Scientist: The target is a DUF7793 domain-containing protein from Flavobacteriaceae: MGSFIENEFAEFWISDGILFFVYKPNTIVDFKAAEKIVADRLKLQDEKAFPVFCDTRGIKDVNKEARDYLAKQGSTLAIAVAFLVNFPLNEAIAQFYVKTNKPLVPTKVFTIKDEAMDFLKSFLY

The starting binder is this nanobody: EVQLVESGGGLVQAGGSLRLFCAASGFTFSDSRFAWLRQAPGKRREWVAYIGPDGRTHYADSVRDRFTISRDNAKNTVSLQMNSLKPEDTAIYFCAAYPPDGGGRRSRGGYRLHWGQGTQVTVSS

Which site are we considering?

Colleague: It spans the target's loops around Lys48, Ile79 and Asn101 to Pro106, plus helical Ser122 to Leu124 and terminal Tyr125. All structures and outcomes here are computed, and none comes from an experiment. Numbering runs sequentially along each chain, without an antibody scheme. Each trial is compared with the template, the best design so far, initially the starting nanobody.

Scientist: Would D101Q tighten or loosen the grip on the target?

Colleague: Neither, the prediction suggests. The starting binder cannot be placed reliably, so the contacts of its CDR3 Asp101 are unknown. Glutamine rests against target Lys48, but brings no clear advantage, and the template stays.

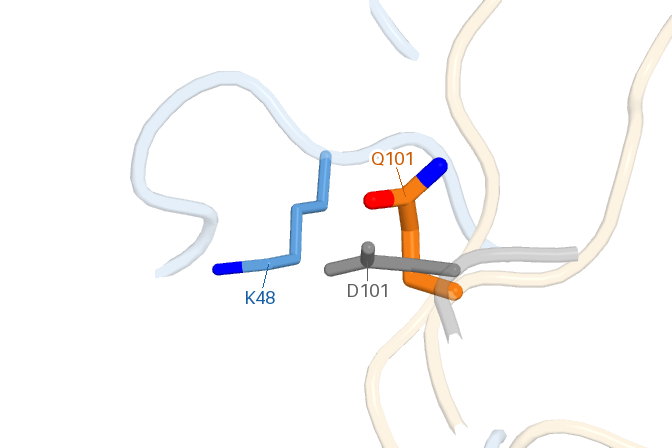
D101Q beside target Lys48, with the old side chain gray, the new one orange and target residues blue. In every panel, a dashed line is a polar contact in that particular model; the text goes by what most predictions agree on, which may be fewer bonds.

Scientist: Is R106I harmful or helpful to the complex?

Colleague: Harmful, as modelled. It replaces a long, charged CDR3 side chain with a branched hydrocarbon. Neither version has a dependable pose, so contacts cannot tell us why.

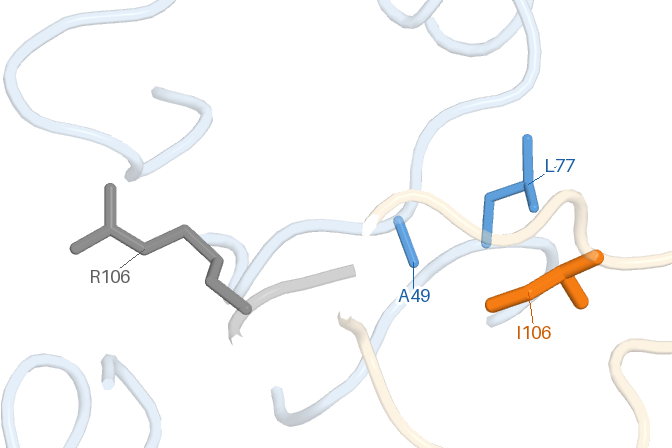
R106I with target Ala49 and Leu77, the old binder overlaid on the new pose.

Scientist: How does R33K affect recognition of the target?

Colleague: Predicted recognition suffers. Lysine preserves the positive charge in CDR1, which suggests that arginine's reach or hydrogen bonding matters, though both placements are uncertain.

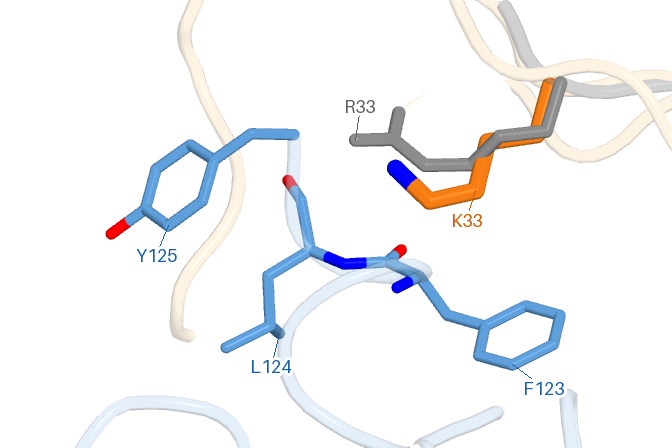
R33K with target Phe123, Leu124 and Tyr125.

Scientist: What is the expected affinity change for H58E?

Colleague: A decrease. A ring in CDR2 gives way to a flexible acid, with no trustworthy structure to explain the loss.

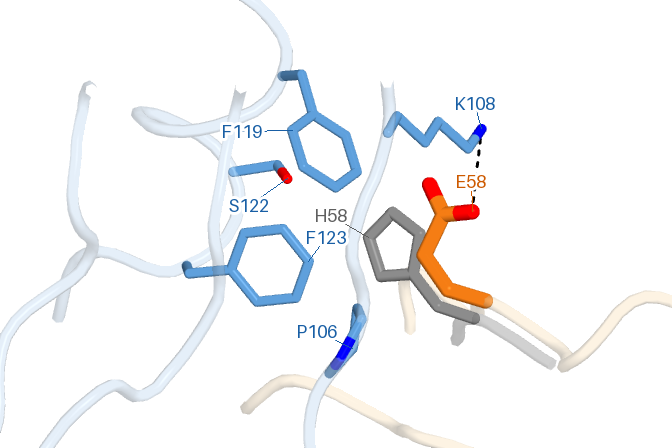
H58E with target Pro106, Ser122 and Phe123.

Scientist: Would R33K/R56A tighten or loosen the grip?

Colleague: Loosen it, by prediction, and the pose remains unresolved. R33K is already unfavorable alone, so the effect of trimming Arg56 in CDR2 is unclear.

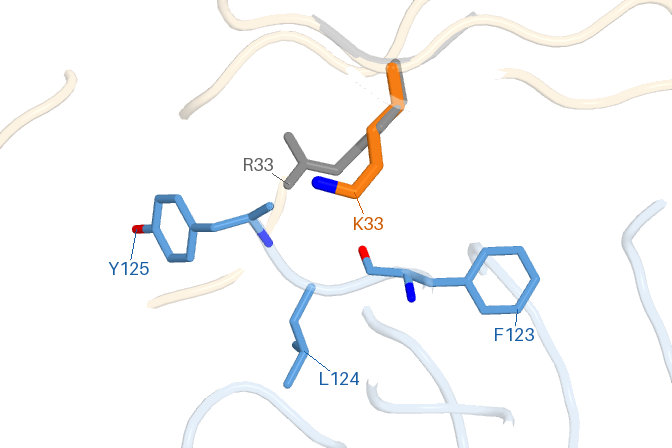
R33K, from this pair, with target Phe123, Leu124 and Tyr125.

Scientist: Does Y50R help or harm the complex?

Colleague: It is predicted to harm it. This CDR2 position may prefer an aromatic ring to a charge, but there are no reliable contacts to confirm that.

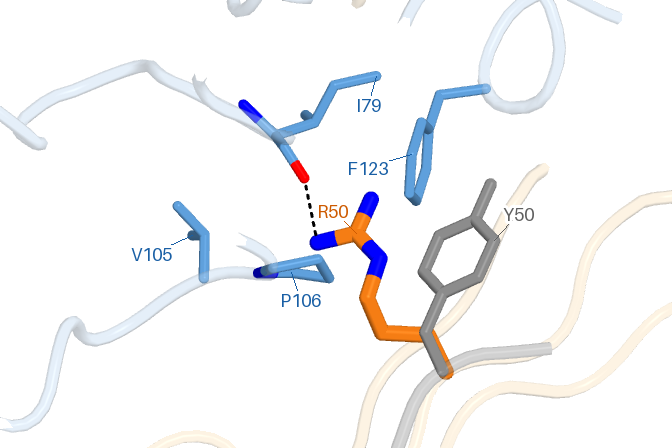
Y50R with target Ile79, Pro106 and Phe123.

Scientist: Can you help me understand what G52S does to recognition?

Colleague: Modelled recognition suffers. Serine adds bulk to CDR2 and limits backbone freedom, though without a settled pose either explanation is speculative. The starting design is still the template.

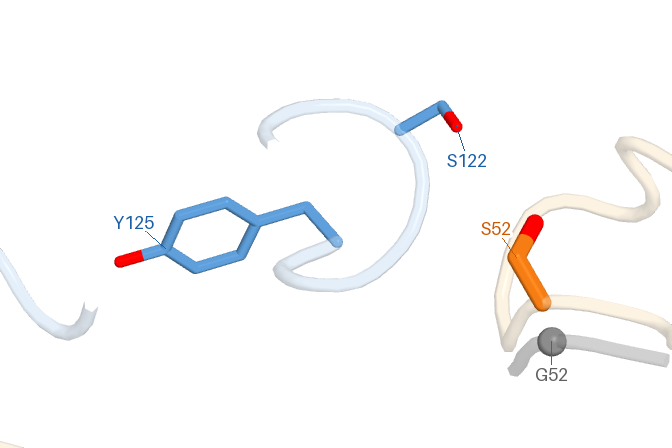
G52S with target Ser122 and Tyr125.

Scientist: What affinity change is expected for D101E?

Colleague: A large predicted increase. The binder now has a confident placement, with its Glu101 against target Lys48. Aspartate has the same charge and glutamine similar reach, so I infer that suiting this lysine takes both. This becomes the template.

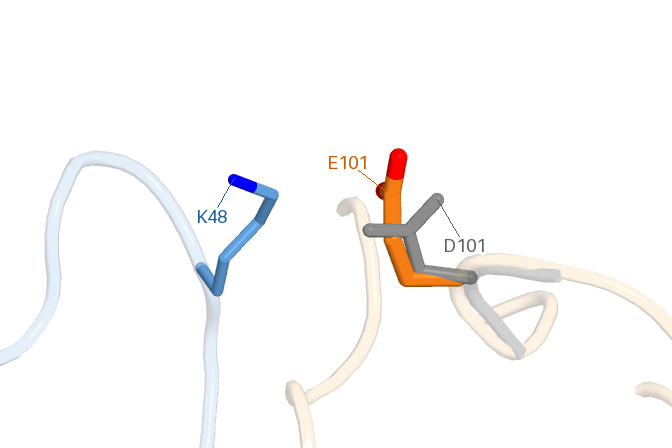
D101E with target Lys48.

Scientist: Would G52S/E101N strengthen or weaken the hold?

Colleague: Weaken it greatly, in the prediction. In the template, binder Gly52 grazes target Tyr125 and binder Glu101 meets target Lys48, whereas the variant has no dependable pose. Asparagine gives up both reach and charge, but G52S is unfavorable in the starting design, so either could contribute.

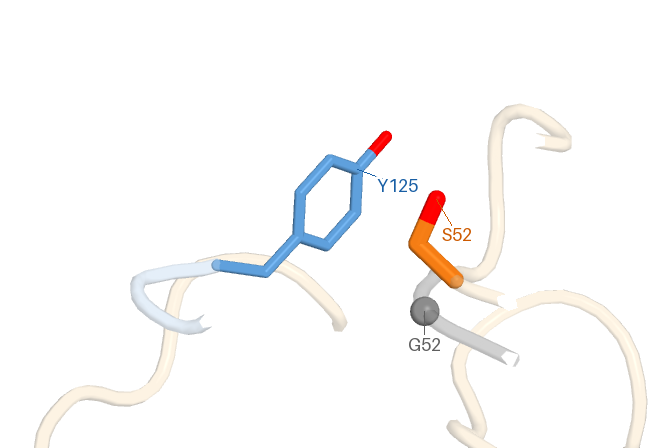
G52S, from this pair, with target Tyr125.

Scientist: Is Y50W/R108S harmful or helpful?

Colleague: Helpful, as computed. Binder Trp50 keeps tyrosine's packing against target Phe123 but loses its hydrogen bond to that residue's backbone. In CDR3, Arg108's salt bridge to target Asp16 disappears, and serine only brushes target Ile14, Gly17 and Phe50. Binder Arg106 also loses its bond to the backbone of target Asp16, while framework Trp47 gains a backbone hydrogen bond with target Leu104.

The binder may sit better overall, though neither substitution can take sole credit. Both enter the template.

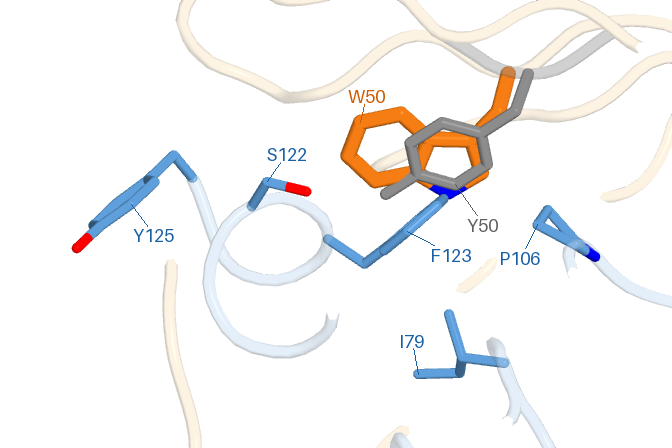
Y50W with target Ile79, Pro106 and Phe123.

Scientist: What does Y111M do to recognition?

Colleague: Predicted recognition suffers badly. Tyr111 in CDR3 lies against target Ile79 and Leu124 and pairs its backbone with target Ala49. Methionine keeps these contacts except the one with Leu124. Binder Arg106 also leaves that leucine, and binder Trp47 loses its bond to target Leu104. Binder Arg112 no longer sits near the like charge of target Lys48, but that apparently cannot compensate. The ring probably supports the surrounding interface.

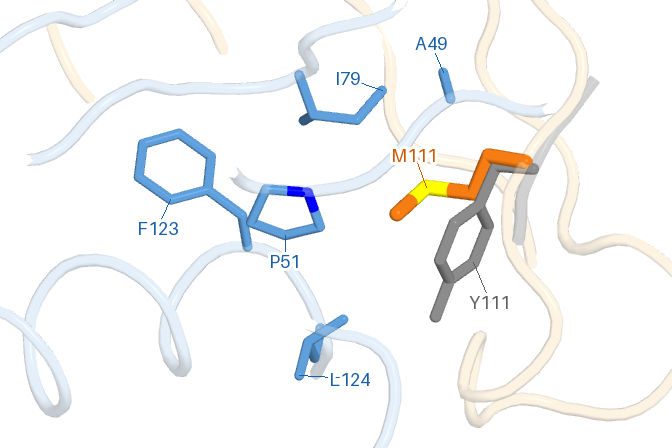
Y111M with target Ala49, Ile79 and Leu124.

Scientist: How is affinity expected to change with R56Y/G110L?

Colleague: It is expected to fall steeply. Binder Arg56 only skims target Ser122 and Tyr125, as CDR3 Gly110 does target Lys48 to Phe50, yet the variant cannot be placed reliably. Leucine may crowd that target loop, but the pair leaves the cause open.

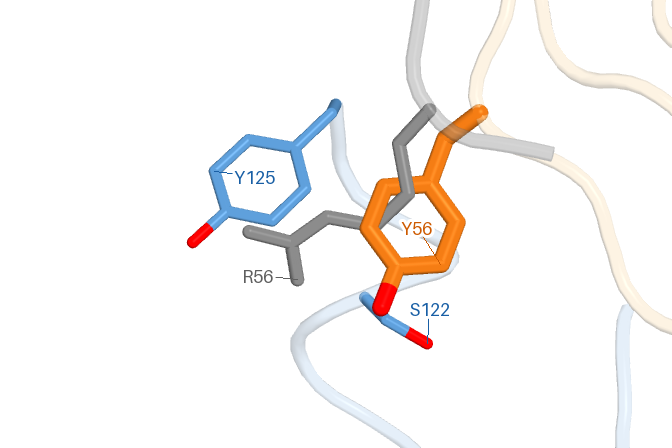
R56Y with target Ser122 and Tyr125.

Scientist: Would R33I tighten or loosen the grip?

Colleague: Loosen it considerably, as modelled. Binder Arg33 donates hydrogen bonds to the backbone of target Phe123 and Leu124. Isoleucine cannot, and leans on target Tyr125 instead. Binder Arg56 gains a bond to the backbone of target Ser122, but binder Arg106 and Tyr111 lose target Leu124, and binder Trp47 loses its bond to target Leu104. Since lysine also fares worse, arginine's forked tip seems suited to the carbonyls at this helix end.

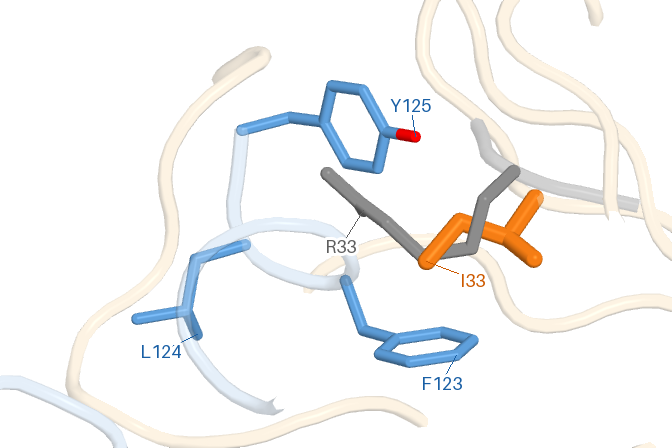
R33I with target Phe123, Leu124 and Tyr125.

Scientist: Is H58S good or bad for the complex?

Colleague: Very harmful, by prediction. Binder His58 hydrogen bonds to target Ser122 and rests against target Phe123; with serine, the pose becomes uncertain. Histidine offers a polar group and a flat ring together, which may explain why neither serine nor glutamate replaces it well.

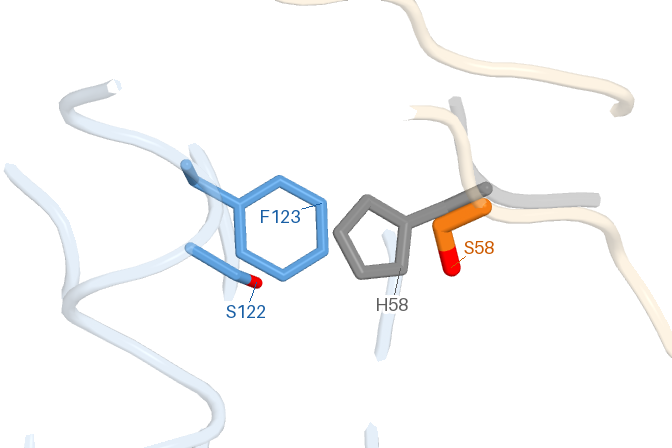
H58S with target Ser122 and Phe123.

Scientist: How well does the binder recognise the target with Y111V?

Colleague: Far less well, computationally. No reliable pose remains to show whether the contacts with target Ala49, Ile79 and Leu124 survive. Like methionine, valine is hydrophobic, so that property alone seems insufficient here.

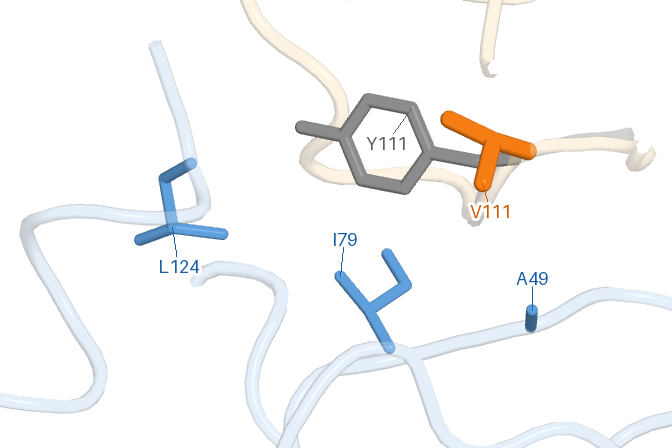
Y111V with target Ala49, Ile79 and Leu124.

Scientist: What is the expected affinity change for R106W?

Colleague: A large predicted decrease. Binder Arg106 lies along target Leu124 and Tyr125, while tryptophan leaves the placement unresolved. Together with R106I, this suggests a need for a long, flexible chain with a polar tip.

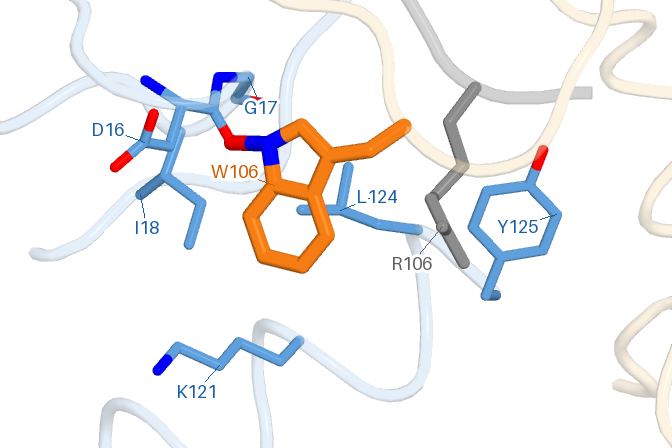
R106W with target Asp16, Leu124 and Tyr125.

Scientist: Would R56L make the grip tighter or looser?

Colleague: Tighter, the prediction says. Binder Leu56 nestles against target Ser122 and Tyr125, which arginine only grazes. Two hydrogen bonds to the target's backbone go, from binder Arg33 to Phe123 and from binder Trp47 to Val105. Hydrophobic contact with the tyrosine ring plausibly outweighs them. Leu56 joins the template.

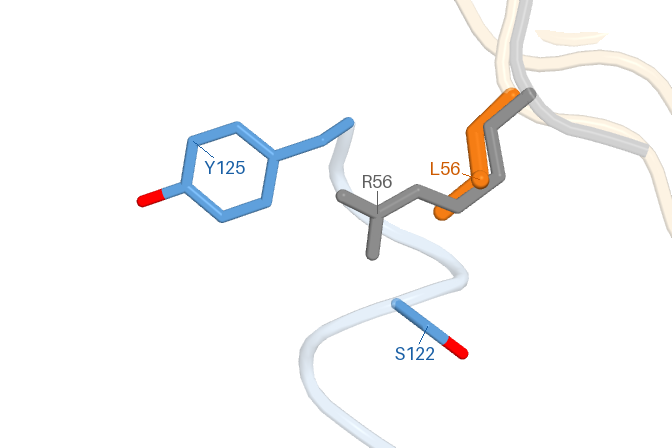
R56L with target Ser122 and Tyr125.

Scientist: Is W50Y/L56R helpful or harmful?

Colleague: Harmful, as modelled. Binder Tyr50 keeps the packing against target Phe123, regains the bond to its backbone and adds contact with target Ile79. Binder Arg56, like leucine, meets target Ser122 and Tyr125. These contacts do not explain the decline. Undoing R56L could be enough, so tryptophan's own value stays unsettled. The template stands.

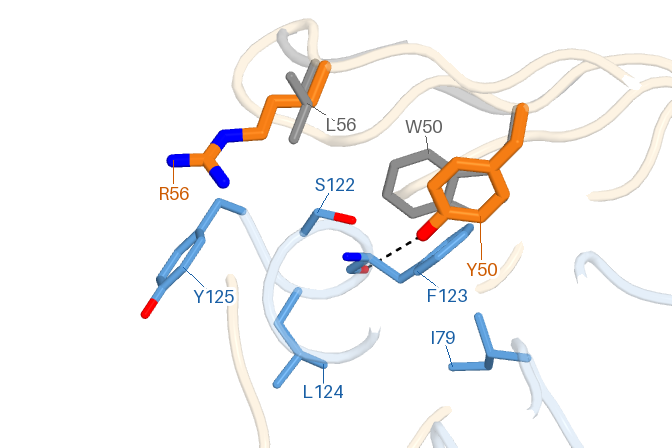
W50Y/L56R with target Ile79, Ser122, Phe123 and Tyr125.

Scientist: Which design ranks highest overall?

Colleague: The Y50W/R56L/D101E/R108S variant, predicted to bind far better than the start, with a confident interface: EVQLVESGGGLVQAGGSLRLFCAASGFTFSDSRFAWLRQAPGKRREWVAWIGPDGLTHYADSVRDRFTISRDNAKNTVSLQMNSLKPEDTAIYFCAAYPPEGGGRRSSGGYRLHWGQGTQVTVSS

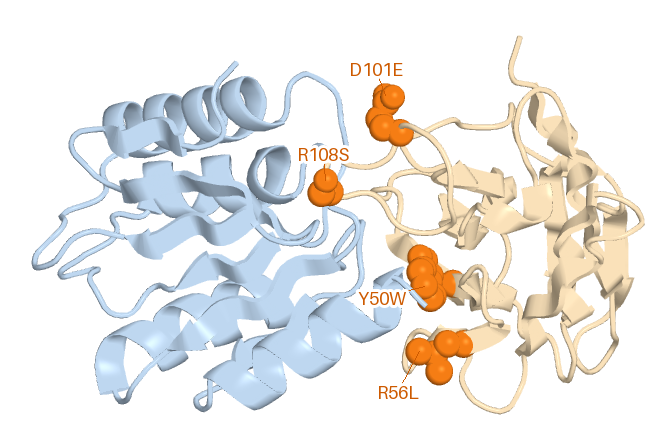
The whole final complex, with the target pale blue, the binder pale orange and side chains that differ from the start as orange spheres.

Scientist: So what does this target want from a binder?

Colleague: The predictions favor surrounding the target's last four residues with hydrogen bonds and close packing. On the binder, that means arginine at 33 and 106 to bond with the backbone, histidine at 58, leucine at 56 and an aromatic ring at 50. They also favor tyrosine at 111, spanning target Ile79 and Leu124, and glutamate at 101 beside target Lys48. The framework, especially Trp47, covers target Asn101 to Pro106, although no trial varies those binder residues.

They argue against shortening or neutralising binder Glu101, removing the rings at 50, 58 or 111, and swapping Arg33 or Arg106 for hydrophobic residues. Even lysine falls short at 33. Glycine looks safer at 52 and, less certainly, at 110. Judge the interface as a whole, since a variant can give up a salt bridge or a hydrogen bond and still be predicted to bind better.